The target is pullulanase from Bacillales: MLNFTSYTVDQIKDAFGILSGQRYEFMIDVEVEEDDELYTENGLYIRTLYLVDEEKTGILKYELIEKVTNRYIELELEEDELQAVESFCKEHVQDGAVK

The starting nanobody, numbered sequentially rather than by an antibody scheme: EVQLVESGGGLVQPGGSLTLSCAASGFTSSNNDAAWYRQAPGKKRELVAGIFGFDIESYDDSVKGRFTISRDNAKNSVYLQMNSLRAEDTAVYYCARAEKIGKNKFKIVWGQGTLVTVSS

Modelled complex:
């Protein structure tokens, strides 16, 4: 079970004006139980690309990253964990919106 | 001073391939958004391909499936692989990169261009 402890969100600006929809980069600090396969002593965060578009809204891509080392963790989120990340992004995406 | 230098253009037969390169220097921004544009004689400069955060790629419909944009951050370079070239691909190709100059403000820096001629 993922415990989301802190986050940042920033809208990814398309400097050339080419891409449709709005894209957001989330950095989500996560705690897991020590017996979880995702557990690491240094800590974990999830870098998530979240799309808001008329036809599609949701996670486009995510990366699991060990804190301190900044190494990629080559594991995948379980479906319930992915749904939890998506729900978190949906709840908080407005905090990254630019007027 | 930020600068972009394109290379890799030349003369090629229809159906052939070329790889364009764009080397950057002097950029201080972590934003790596980049694009390739082209301009045929007497025509407006038109978008060919772009590459953005998370390595998201976008292509003009006329080149989808034939051209591939990529980058190598270690070399501070952007590439355009052009396959199955056609006569209508003949143009001067320009590299463009975004330099962040404020929170939500960017300056687009252009290269000098490299000529691609597709002719039998």
């Amino acid at each position: 079970m993922l415990n989301f402890t802190s986050y940042t969100v920033d809208q990814i600006k398309d400097a050339f004006g080419i891409l449709s929809g709005q894209r957001y980069e989330f950095m989500i600090d996560v705690e897991v139980e020590e017996d979880d396969e995702l557990y690491t002593e240094n800590g974990l965060y999830i870098r998530t690309l979240y799309l808001v578009d008329e036809e599609k809204t949701g996670i486009l891509k995510y990366e699991l990253i060990e804190k301190v080392t900044n190494r990629y963790i080559e594991l995948e989120l379980e479906e319930d964990e992915l749904q939890a990340v998506e729900s978190f992004c949906k709840e908080h995406v407005q905090d990254g919106a630019v007027k | 001073e930020v600068q972009l230098v394109e290379s890799g253009g030349g003369l090629v037969q229809p159906g052939g391939s070329l790889t364009l390169s764009c080397a950057a220097s002097g950029f201080t921004s972590s934003n790596n958004d980049a694009a390739w544009y082209r301009q045929a004689p007497g025509k407006k400069r038109e978008l060919v391909a772009g590459i953005f955060g998370f390595d998201i790629e976008s292509y003009d419909d006329s080149v989808k499936g034939r051209f591939t944009i990529s980058r190598d951050n270690a070399k501070n370079s952007v590439y355009l692989q052009m396959n199955s070239l056609r006569a209508e691909d003949t143009a001067v190709y320009y590299c463009a990169r975004a330099e962040k100059i404020g929170k939500n403000k960017f300056k687009i820096v252009w290269g000098q261009g490299t000529l691609v001629t597709v002719s039998s």

All structures and outcomes here are computed predictions, not experimental measurements.

## Trial 1: F54->E

Honestly, the F54->E mutant looks like a step backward in the prediction. In the parent (the best design so far), F54 in CDR2 lies against target strand residues R47, T48, L49, K61 and E63. Glutamate might seem a match for the two basic residues, but the variant cannot be placed reliably, which suggests the ring's packing matters more.

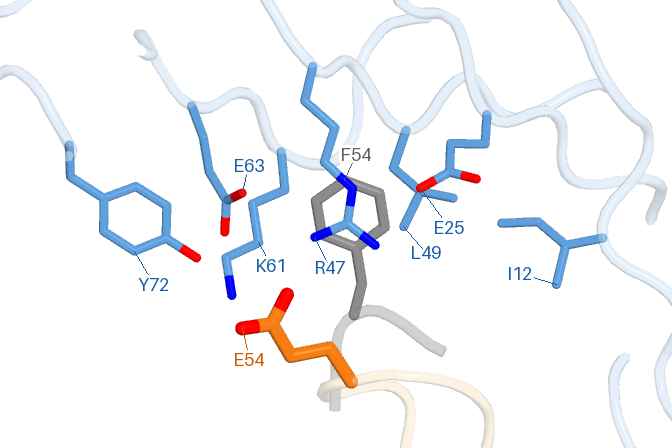
F54->E laid onto the parent's pose, with the old side chain gray, the new one orange and target residues, including R47, L49 and K61, blue. Here and below, any dashes link polar atoms that lie close in one sampled model; the text goes by what most predictions agree on, which may be fewer bonds.

## Trial 2: S58->V

Here S58->V keeps predicted binding steady. Serine and valine at this CDR2 position both just graze target I18 and L19, so the extra hydrophobic surface apparently goes unused. The parent stays.

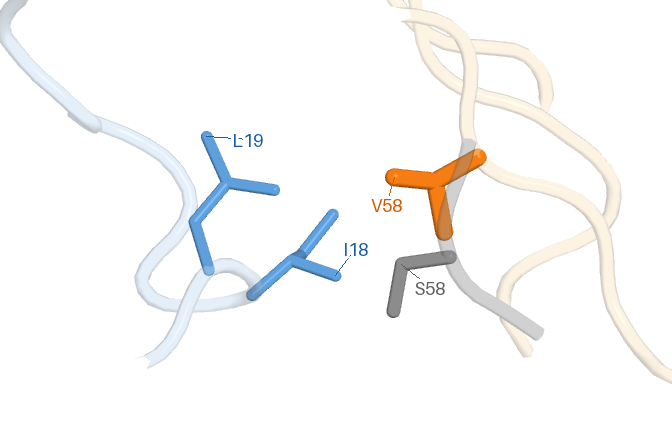
S58->V beside target I18 and L19.

## Trial 3: I56->V

So here's the deal with the I56->V variant: it is predicted to bind about the same. I56 in CDR2 rests on target L49, while the shorter valine only brushes L19, R23 and L49. That packing seems to count for little, and the replacement is not kept.

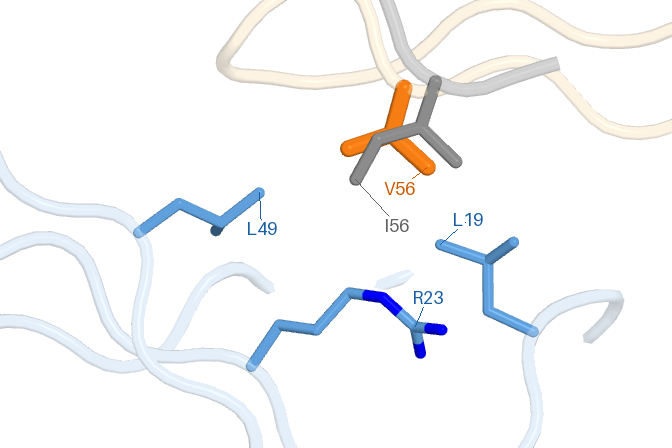
I56->V beside target L19, R23 and L49.

## Trial 4: F54->L

The F54->L replacement is expected to leave the nanobody less able to bind. The ring's contacts with the target strands give way to an uncertain pose. Leucine is still hydrophobic, so the site probably also needs phenylalanine's size or flat shape.

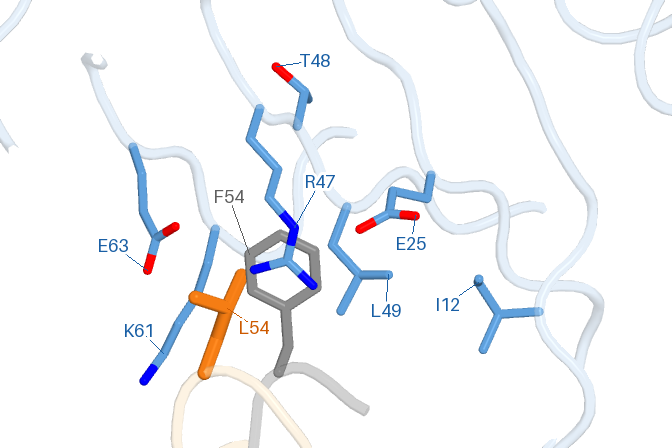
F54->L with target R47, T48, L49, K61 and E63.

## Trial 5: D33->Y

Our model estimates that D33->Y diminishes binding. D33 in CDR1 hydrogen bonds to the backbone of target A15 and touches F16, though it sits near the like-charged D14. Tyrosine removes that charge but yields no dependable pose, perhaps because it is too bulky beside this target loop.

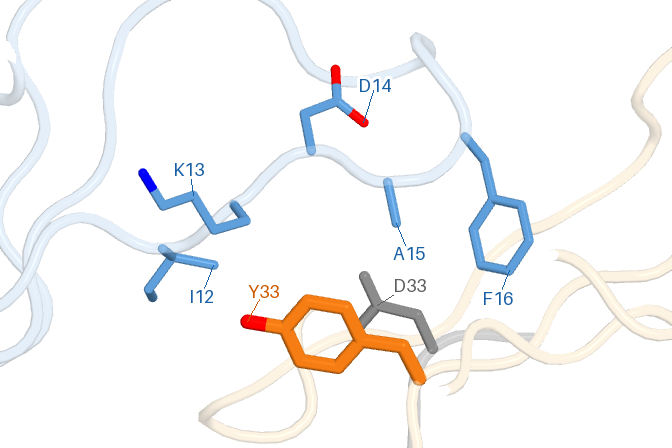
D33->Y with target D14, A15 and F16.

## Trial 6: I56->L

Grafting I56->L onto the parent leaves its modelled grip unchanged. Leucine leans on target L49 as isoleucine does, so this position appears tolerant of different aliphatic shapes. The parent keeps I56.

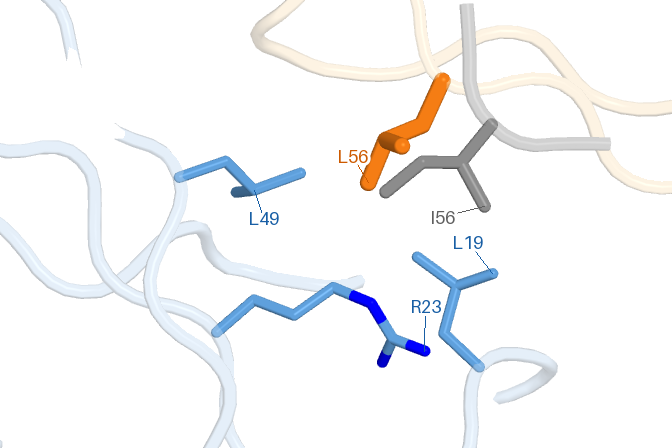
I56->L beside target L19, R23 and L49.

## Trial 7: F54->G/E57->T/S58->V

Honestly, the F54->G/E57->T/S58->V mutant looks like a loss in predicted binding. These CDR2 replacements leave no trustworthy pose. Binder E57 has no steady target contact and S58->V alone is neutral, so losing the F54 ring is the likeliest cause, though this trial does not isolate it.

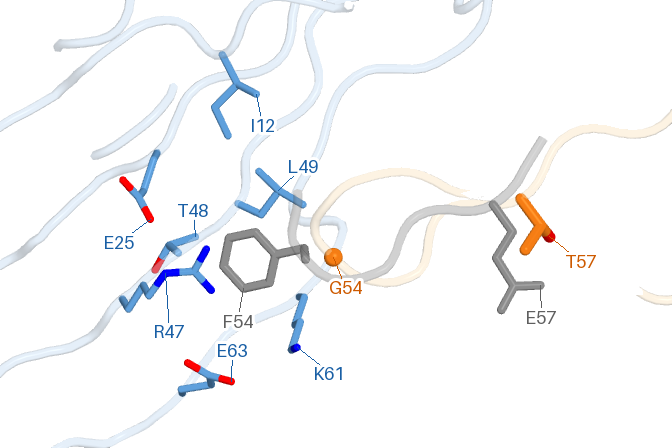
F54->G and E57->T with target R47, L49, K61 and E63.

## Trial 8: D33->I

Here D33->I holds computed binding about level. Isoleucine still touches target F16, shedding both the repulsion from D14 and the hydrogen bond to A15. Elsewhere, binder I56 picks up target I12 and R23, and binder S58 picks up target I18. Gains and losses may cancel, and the starting design remains the parent.

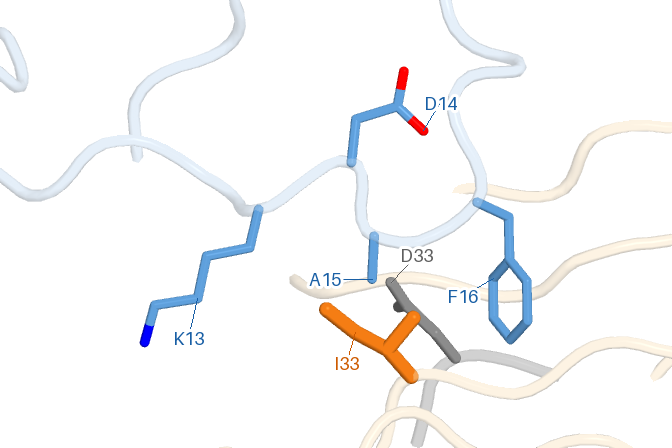
D33->I with target K13, D14, A15 and F16.

## Trial 9: A98->G

So here's the deal with A98->G: the variant is predicted to bind far better, and it becomes the parent. Either residue at this CDR3 position only skims target A15 and F16, so local contacts don't explain the gain.

The differences lie elsewhere. Binder D33 now packs against target D14 without the unfavorable charge pairing, binder I56 reaches target K61, and binder N104 hydrogen bonds to the backbone of target K13. Glycine's backbone freedom may let the loops settle more closely.

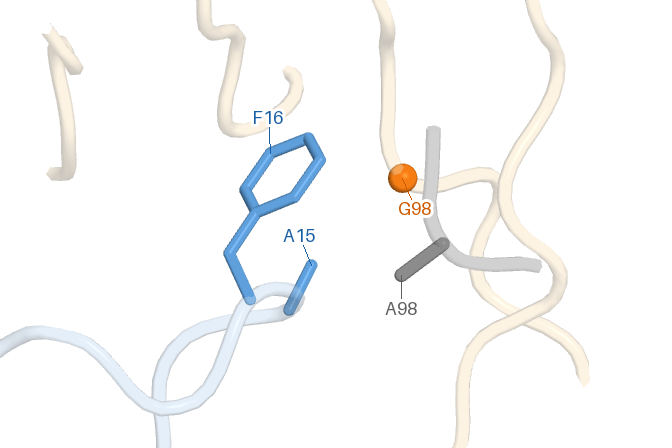
A98->G beside target A15 and F16.

## Trial 10: A96->F

The A96->F replacement is expected to weaken binding. A96, at the base of CDR3, touches target F16, and so does phenylalanine. However, binder Y37 loses target F16 and binder D33 loses target D14, even as binder K103 gains target D10. The larger ring probably crowds the space around target F16.

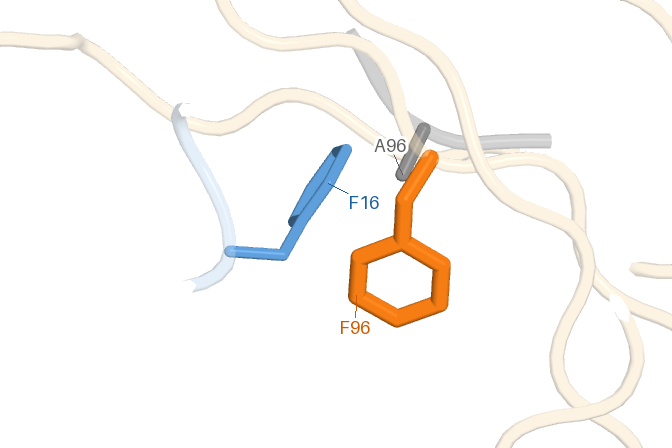
A96->F beside target F16.

## Trial 11: F52->L

Our model estimates that F52->L sharply diminishes binding. Leucine keeps this CDR2 position's contacts with target D14, I18 and L19, but its neighbors shift. Binder D33, F54 and I56 lose target D14, E63 and K61, respectively, while binder I56 and S58 gain target I12 and I18. The aromatic ring may hold the surrounding interface in position.

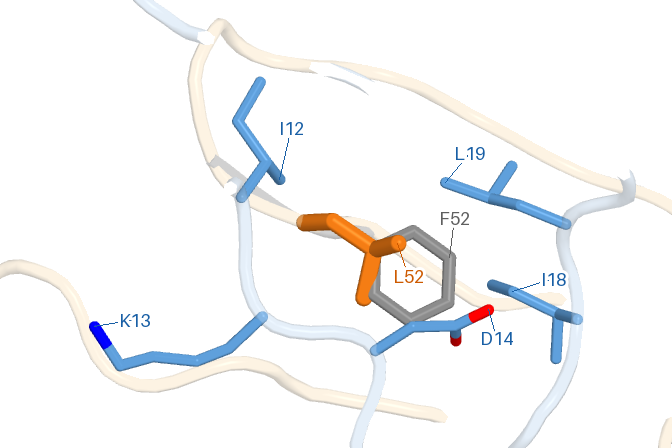
F52->L near target D14, I18 and L19, with the parent laid onto the new pose.

## Trial 12: F52->L/I56->V/I101->L

Grafting F52->L/I56->V/I101->L onto the parent greatly loosens its predicted grip. In the parent, I56 touches target L19, L49 and K61, while I101 in CDR3 has no steady partner. The variant has no reliable pose to compare. F52->L is very costly alone and could account for the drop.

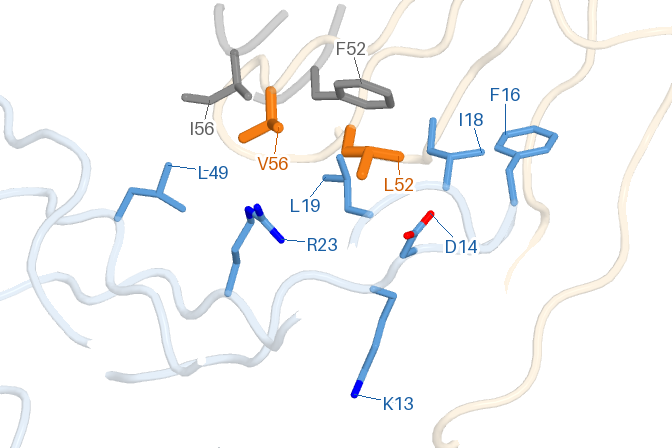
F52->L and I56->V with target D14, I18, L19 and L49.

## Trial 13: G53->K

Honestly, the G53->K mutant looks like an improvement in the model. G53 in CDR2 makes no lasting target contact, whereas lysine forms a salt bridge with E25 on a target strand. Its length and positive charge plausibly put an idle position to work. It is carried forward alongside G98.

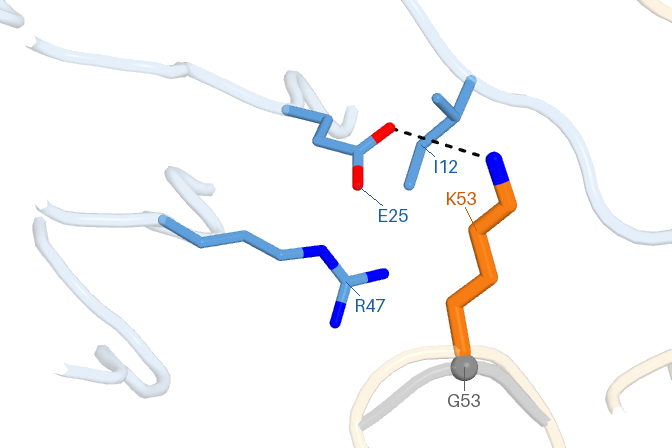
G53->K with target I12, E25 and R47.

## Trial 14: K53->H/S58->V/N104->F

Here K53->H/S58->V/N104->F raises predicted binding, and all three replacements enter the parent. Binder H53 trades the salt bridge for packing against target I12, L19 and L49, and binder V58 settles onto target I18, which serine only grazed.

In CDR3, N104 hydrogen bonds to the backbone of target Q11 and K13 and touches I12 and K13; its replacement, F104, lies against target Q11, K13 and V98. Binder F52 also gains target F16, while binder K103 loses a salt bridge to target D10. Added packing seems to outweigh the lost polar bonds, but no single replacement can take the credit.

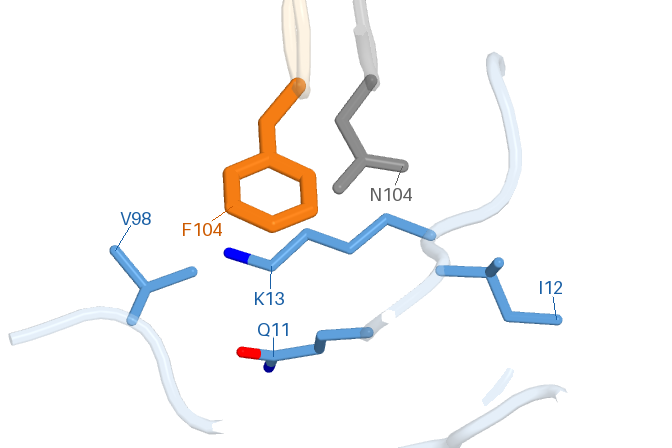
N104->F with target Q11, I12, K13 and V98.

## Trial 15: A35->K

So here's the deal with the A35->K variant: its computed binding is far worse. A35 in CDR1 sits against target F16, and with lysine there the model finds no convincing pose. A long, charged side chain probably cannot fit beside that hydrophobic ring.

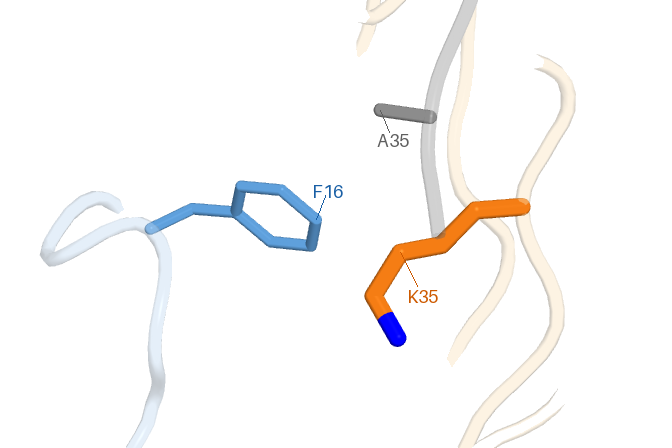
A35->K beside target F16.

## Trial 16: F54->G

The F54->G replacement is expected to leave the nanobody far less able to bind. Glycine keeps the backbone hydrogen bond to target K61 but loses the packing against E25, R47, T48, L49 and K61. Binder H53 leaves target L19 and L49 to hydrogen bond with E25, and binder D33 loses its packing with target D14. The ring appears both to supply contact and to steady its neighbor.

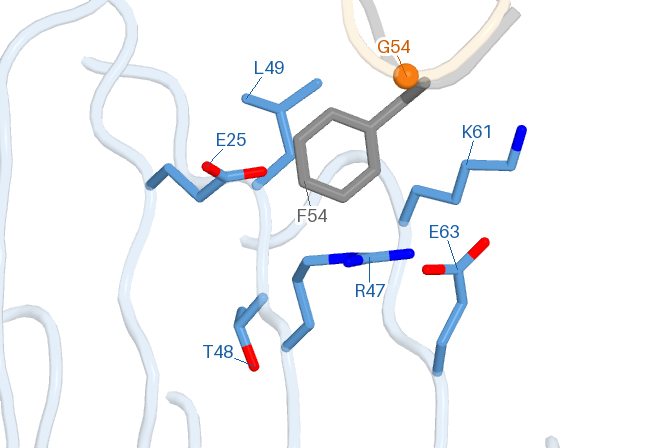
F54->G with target E25, R47, T48, L49 and K61.

## Trial 17: F54->Y

Our model estimates that F54->Y lowers binding. Tyrosine retains target R47, L49 and K61, adds E63 and hydrogen bonds to E25, but no longer packs against E25 or T48. Binder I56 also loses target K61. Accommodating the hydroxyl may cost more than its hydrogen bond returns, and F54 stays.

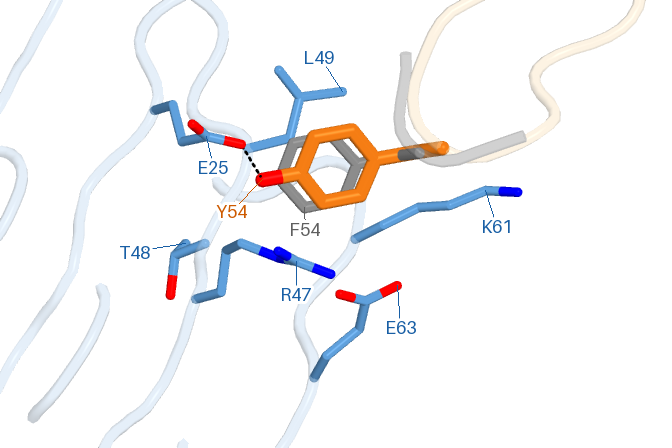
F54->Y with target E25, R47, L49, K61 and E63.

## What the predictions favor

The best design comes from trial 14. It carries G53->H/S58->V/A98->G/N104->F relative to the start and is predicted to bind far better, with a confidently modelled interface.

Its sequence: EVQLVESGGGLVQPGGSLTLSCAASGFTSSNNDAAWYRQAPGKKRELVAGIFHFDIEVYDDSVKGRFTISRDNAKNSVYLQMNSLRAEDTAVYYCARGEKIGKFKFKIVWGQGTLVTVSS

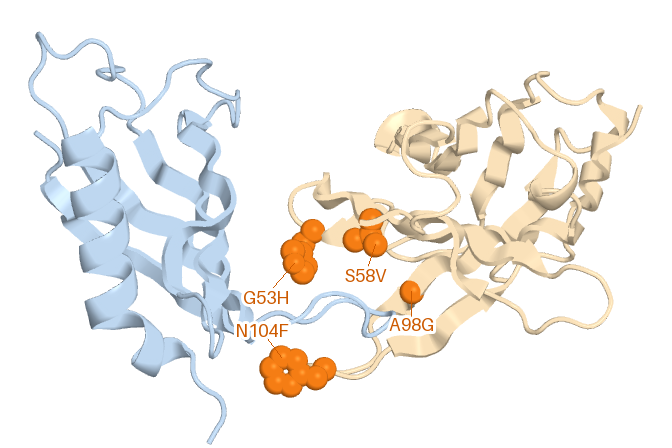
The whole final complex, with the target pale blue, the binder pale orange and side chains that differ from the start as orange spheres.

The predictions favor a binder that surrounds target F16, here with D33, A35, Y37, F52, A96 and I108. Keep binder positions 35 and 96 small, avoiding lysine at the first and phenylalanine at the second. Position 33 accepts aspartate or isoleucine but does worse with tyrosine. Glycine at 98 gives the largest gain from a single replacement, probably indirectly.

In CDR2, the model prefers phenylalanine at both 52, against the target loop, and 54, against the target strands. Leucine falls short at either, as do glutamate, glycine and even tyrosine at 54. Position 56 is more forgiving, taking isoleucine, leucine or valine in the starting design.

Around that core, the predictions favor added packing from binder H53, V58 and F104 as a set, with rings at 53 and 104 and a small hydrophobic side chain at 58. Avoid chasing a polar contact at the expense of the central phenylalanines.